# A nanobody against a bacterial DUF5659 protein

The surface covered by this nanobody lies on a bacterial DUF5659 domain-containing protein and combines stretches of helix with the loops beside them. All structures and outcomes here were computed, and no verdict on binding was checked by experiment.

Target, possibly one domain of a longer protein: MRKDVTSLFETSSLPLAGAIICSGISLDSVVKNPDGKSVFIFDRSNNPGLDQVIQDFWKKSLRTEPNAFWEAIRFLKSRIYGG

Starting nanobody: EVQLQASGGGLVQPGGSLRLSCAASGIGNRLLRMSWYRQAPGKQREVVATISRAGTEGYQDSVEGRFTISRDMAKNTVYLQMNSLKPEDTAVYFCNATAFFGGPEEYWGQGTQVTVSS

Residues are numbered sequentially along each chain, without an antibody numbering scheme. On the target, the site took in Ile21 to Ser26, a stretch from Asn46 to Asp56, and a third region running from Leu62 to the helix bearing Glu71, Ala72 and Phe75. Every change was made in the binder, and each trial was built on and compared with the best design so far.

## Thr56Pro + Gly58Tyr

In CDR2, Thr56 rested against target Gln52 and Val53, while Gly58 grazed Pro48 and Gly49. The variant was far inferior by the score and could not be placed reliably on the target. Proline restricts the backbone and tyrosine needs room, so either may have disturbed the loop.

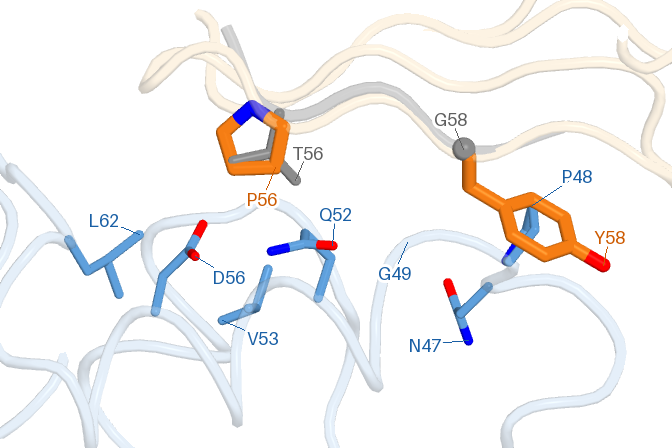
Thr56Pro + Gly58Tyr laid onto the earlier pose near target Pro48, Gln52 and Val53, with old side chains gray, new ones orange and target residues blue. Throughout, dashed lines are the polar contacts of just the one model drawn; some don't hold up in repeat predictions, and the text doesn't count them.

## Arg33Lys + Phe100Met

Arg33 in CDR1 lay against target Gly24 and hydrogen-bonded to its backbone and to Asn47. Phe100 in CDR3 touched Ile21, Glu71, Ala72 and Phe75. This pair was superior by the score and was carried forward. Lysine kept the arginine's contacts, methionine touched only Glu71 and Ala72, and binder Arg53 gained contact with target Glu65. A flexible methionine may have let the binder settle better, although neither change was tested alone.

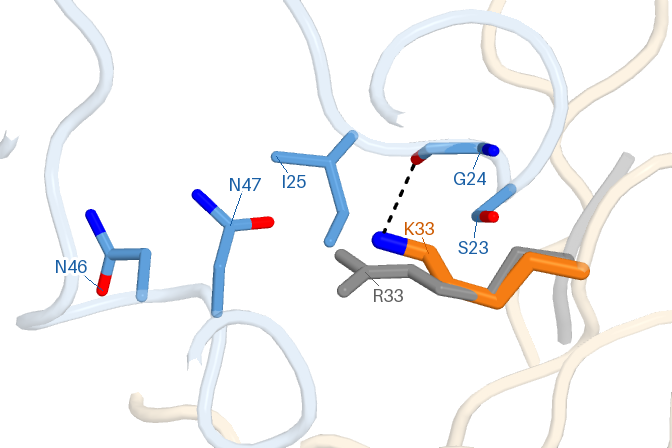
Arg33Lys beside target Gly24 and Asn47.

## Arg30Lys + Pro104Tyr

Arg30 in CDR1 formed a salt bridge with target Glu71, and Pro104 in CDR3 sat against Ile21 and Phe75. The score placed the variant far below the best design so far. Lysine kept the bridge, but tyrosine lay along Gly24 to Ser26 instead, making backbone hydrogen bonds. Binder Thr98 lost Gly24 and Met100 lost Ala72, suggesting that CDR3 had been displaced.

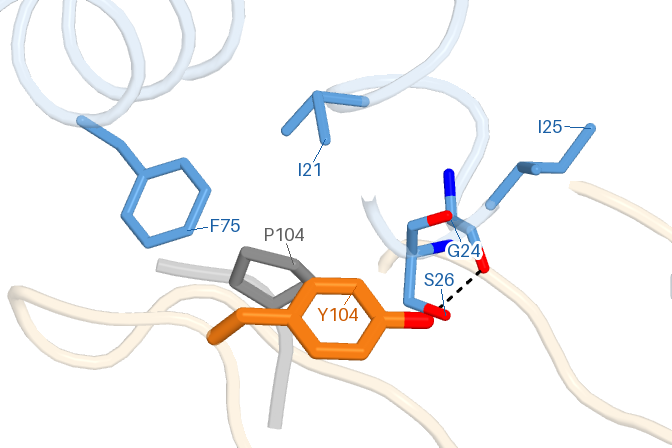
Pro104Tyr among target Ile21, Gly24, Ser26 and Phe75.

## Leu32Asn + Arg53Phe

Leu32 in CDR1 covered target Cys22 and Gly24, and Arg53 in CDR2 leaned on Glu65. The result was greatly inferior, with no dependable binding arrangement. A polar amide may suit the leucine's site poorly, and phenylalanine removed a positive charge beside an acid.

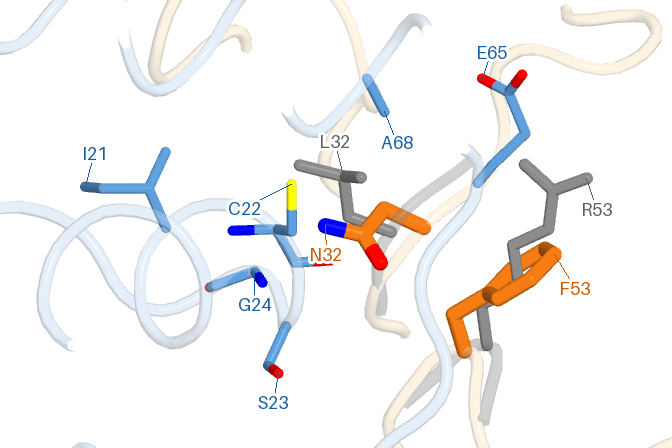
Leu32Asn + Arg53Phe laid onto the earlier pose near target Cys22, Gly24 and Glu65.

## Met100Phe + Pro104Leu

Met100 touched target Glu71 and Ala72, and Pro104 touched Ile21 and Phe75. By the score, replacing them gave a much inferior design. Phenylalanine regained its original contacts, while leucine kept Ile21 but exchanged Phe75 for Gly24 to Ser26. Proline's compact, rigid ring may have been what held the loop against Phe75.

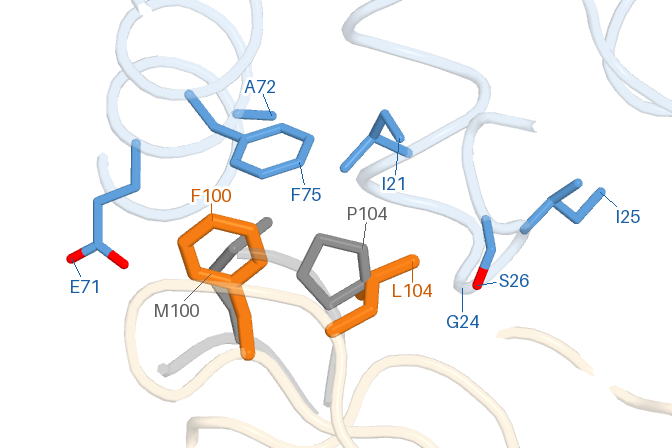
Met100Phe + Pro104Leu near target Ile21, Gly24, Glu71 and Phe75.

## Glu57Leu + Tyr59Phe

These CDR2 residues only brushed the target, Glu57 at Gly49 and Tyr59 at Pro48. The variant proved superior by the score and became the best design so far. Both new side chains remained just as peripheral, so the contacts did not explain the gain.

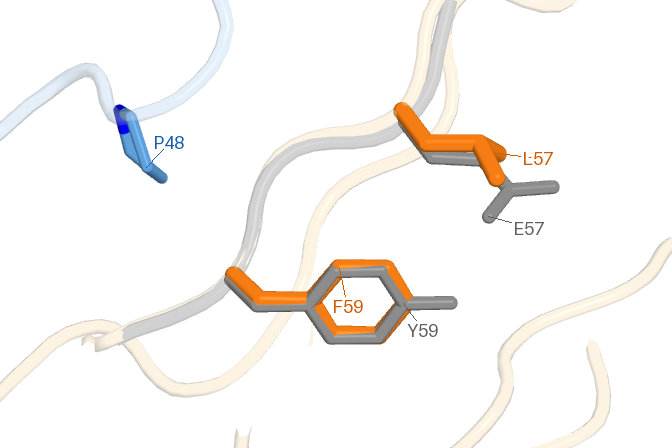
Glu57Leu + Tyr59Phe near target Pro48.

## Leu31Gly + Ala54Gly

Leu31 in CDR1 had no consistent target contact, and Ala54 in CDR2 skimmed Leu62 and Arg63. With two glycines, the design was far inferior and its placement uncertain. Added backbone freedom may have loosened loops that position other residues.

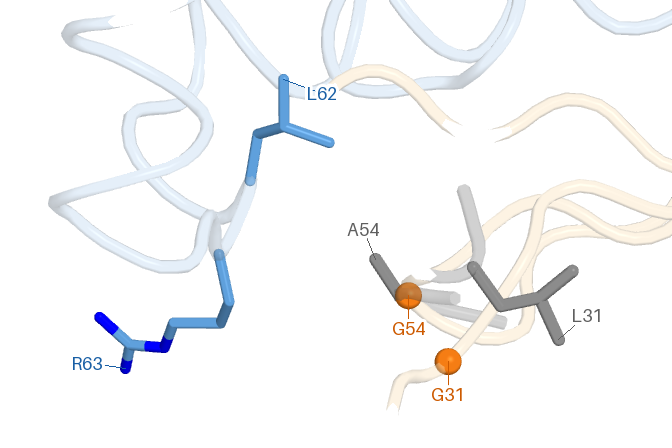
Leu31Gly + Ala54Gly laid onto the earlier pose near target Leu62 and Arg63.

## Arg30Asn + Thr50Tyr

Arg30 paired with target Glu71, while Thr50 in CDR2 rested on Pro48. The score fell steeply. Asparagine, short and neutral, lost the salt bridge, and tyrosine spread over Pro48 and Gly49. New backbone hydrogen bonds appeared, but binder Val47, Ser52 and Thr56 lost Asn46, Ser23 and Gln52 respectively, as though the larger ring had shifted the interface.

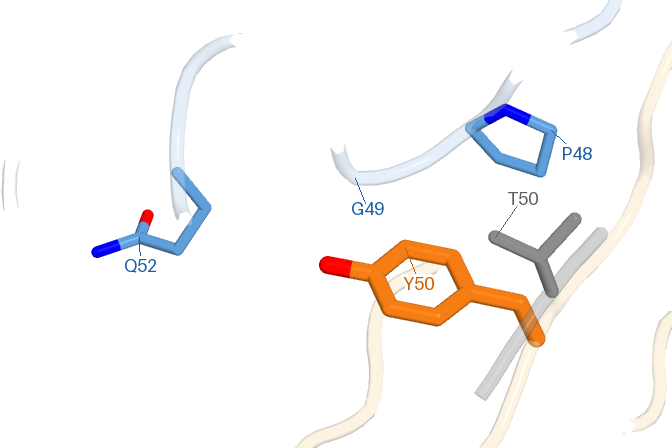
Thr50Tyr beside target Pro48, Gly49 and Gln52.

## Gly102Asp + Glu106Tyr

In CDR3, Gly102 lightly met target Glu71 and Phe75, and Glu106 lightly met Ser26. This combination was inferior by a wide margin. Tyrosine settled against Ser26, but aspartate made no lasting contact, and binder Ser52 and Pro104 lost Ser23 and Ile21. Repulsion from Glu71 or loss of glycine's flexibility could have contributed.

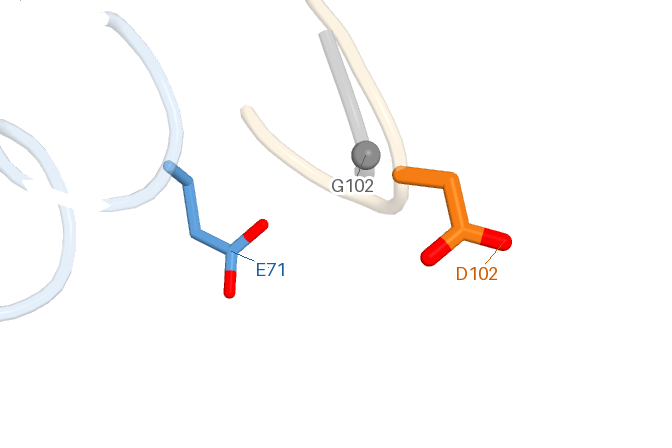
Gly102Asp near target Glu71.

## Lys33Ala + Pro104Leu

Lys33 lay against target Gly24 and bonded to its backbone, while Pro104 met Ile21 and Phe75. The pair scored as far inferior. Alanine could not supply the side-chain hydrogen bond, leucine touched only Gly24, and binder Thr50 lost Pro48. Both positions had given up contacts, so either could have been responsible.

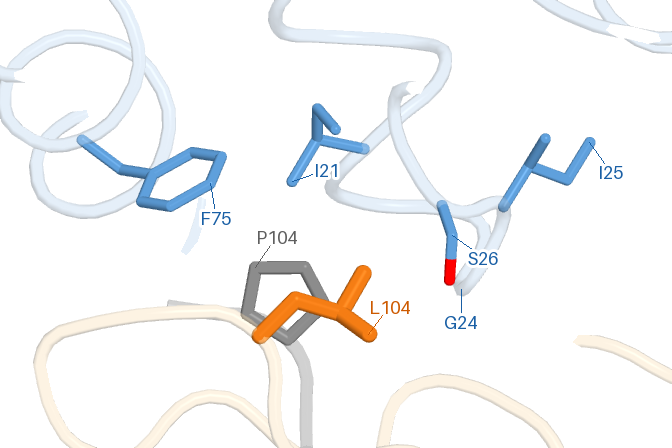
Pro104Leu near target Ile21, Gly24 and Phe75.

## Thr50Ile + Gly58Phe

Thr50 sat on target Pro48, with Gly58 at the fringe of Pro48 and Gly49. The best design so far remained much superior. Both new side chains contacted Pro48, but binder Val47 lost Asn46 and Ser52 lost Ser23. The same losses had accompanied Thr50Tyr, suggesting that bulk here pried neighbouring contacts apart.

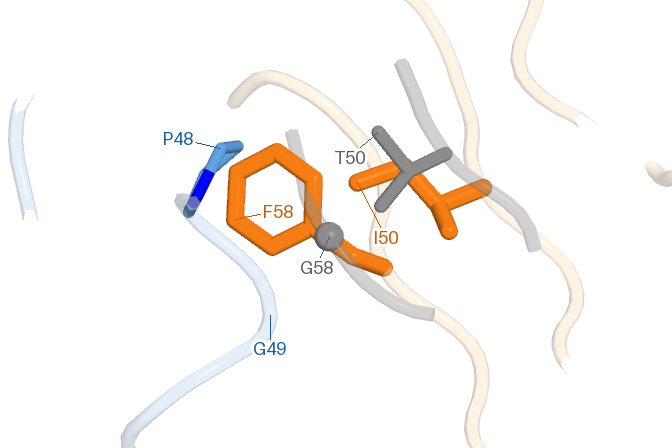
Thr50Ile + Gly58Phe beside target Pro48 and Gly49.

## Ala54Gly + Met100Tyr

Ala54 grazed target Leu62 and Arg63, and Met100 lay against Glu71 and Ala72. By the score, the variant was markedly inferior. Glycine only brushed Arg63, tyrosine kept only Glu71, and binder Pro104 lost both Ile21 and Phe75. The rigid, hydroxyl-bearing ring may have lifted CDR3 away.

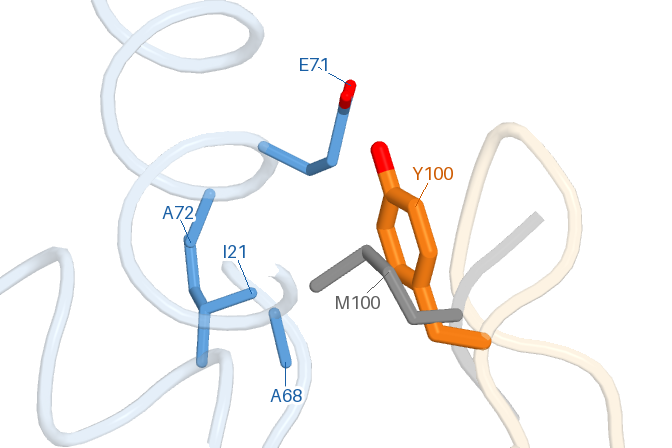
Met100Tyr near target Ile21, Glu71 and Ala72.

## Leu32Lys + Leu57Ala

Leu32 covered target Cys22 and Gly24, whereas Leu57 scarcely reached Gly49. A far inferior design resulted, without a trustworthy placement. Burying a charge at position 32 seemed a likelier cause than trimming a peripheral side chain.

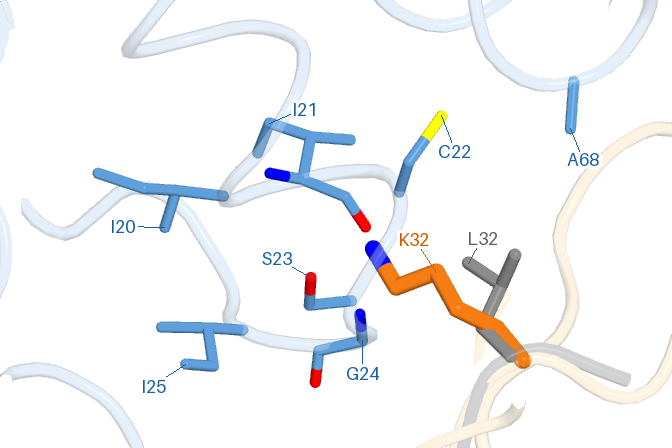
Leu32Lys laid onto the earlier pose near target Cys22 and Gly24.

## Leu32Pro + Ala54Leu

Leu32 lay over target Cys22 and Gly24, and Ala54 bordered Leu62 and Arg63. This variant was also greatly inferior, and its position on the target was unresolved. Proline, though nonpolar, is shorter and may have distorted CDR1, while leucine may have crowded CDR2.

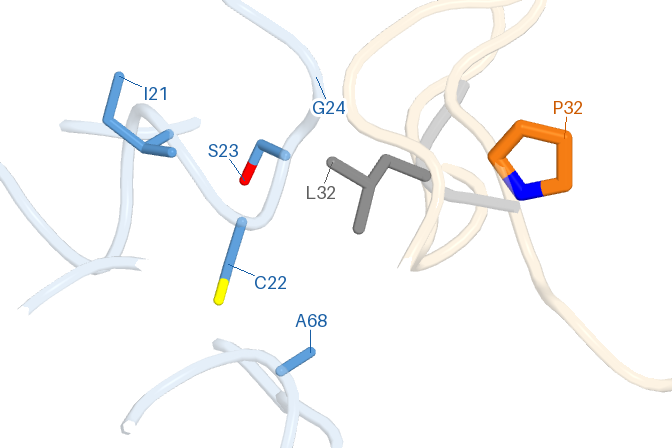
Leu32Pro laid onto the earlier pose near target Cys22 and Gly24.

## Leu32Glu + Gly58Met

The changes replaced the leucine against target Cys22 and Gly24 and the glycine near Pro48 and Gly49. The score judged the pair far inferior, and no convincing complex emerged. Glutamate would be costly to bury, and methionine added bulk where there had been no side chain.

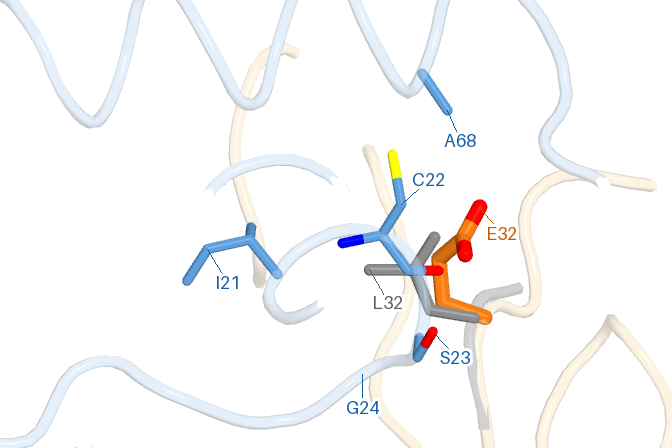
Leu32Glu laid onto the earlier pose near target Cys22 and Gly24.

## Lys33Asn + Arg53Tyr

Lys33 hydrogen-bonded to the backbone of target Gly24, and Arg53 contacted Glu65. The variant was inferior by the score, though not drastically. Asparagine stayed against Gly24 but bonded to the Ser23 backbone, and tyrosine lay against Thr64 and Glu65. These substitute contacts may have partly offset the loss of two positive charges.

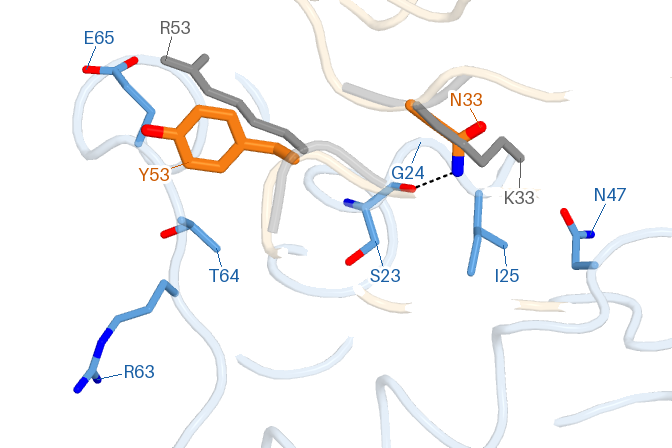
Lys33Asn + Arg53Tyr near target Ser23, Gly24, Thr64 and Glu65.

## Leu32Ser + Leu57Val

Leu32 rested on target Cys22 and Gly24, with Leu57 marginally touching Gly49. Shortening both left the design far inferior. Valine stayed peripheral, serine only skimmed Cys22 to Gly24, and binder Arg53 and Thr98 lost Glu65 and Gly24. Serine was probably too small and polar to fill the leucine's place.

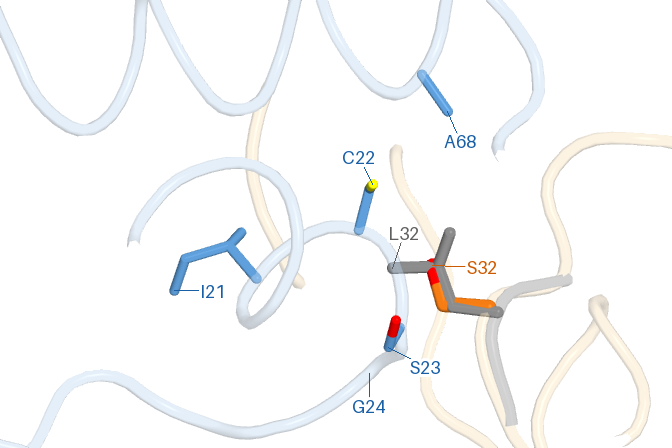
Leu32Ser beside target Cys22, Ser23 and Gly24.

## The best design and what the target favors

The best design carried Arg33Lys + Phe100Met + Glu57Leu + Tyr59Phe. It was far superior to the start by the score, and its interface was predicted with confidence.

Final nanobody: EVQLQASGGGLVQPGGSLRLSCAASGIGNRLLKMSWYRQAPGKQREVVATISRAGTLGFQDSVEGRFTISRDMAKNTVYLQMNSLKPEDTAVYFCNATAMFGGPEEYWGQGTQVTVSS

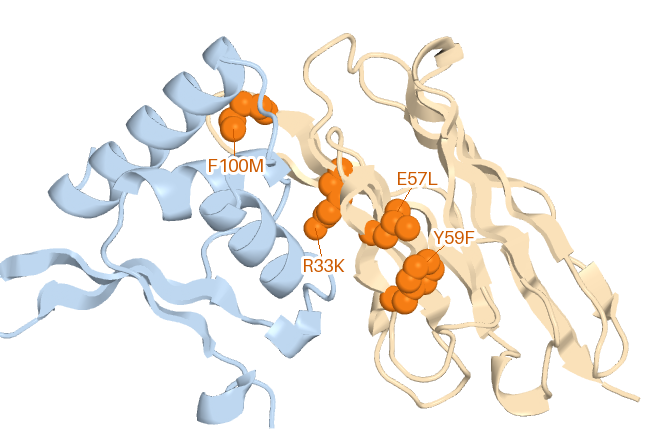
The final complex, with the target pale blue, the binder pale orange and the changed side chains as orange spheres.

Because changes came in pairs, preferences at single positions remained inferences. The predictions favored a nonpolar leucine at binder position 32 over target Cys22 and Gly24, a long hydrogen-bond donor at 33 for the Gly24 backbone, and positive side chains at 30 and 53 facing Glu71 and Glu65. In CDR3, they favored flexible Met100 against Glu71 and Ala72, with compact Pro104 on Ile21 and Phe75. Modestly sized Val47, Thr50, Ser52, Thr56 and Thr98 completed the interface, and the best design had nonpolar residues at the peripheral positions 57 and 59.

The predictions disfavored designs with polar, charged or proline residues at 32, larger side chains at 50, 58 or 104, new glycines at 31 and 54, or an acid at 102 near Glu71. New contacts did not pay when established ones were lost alongside them.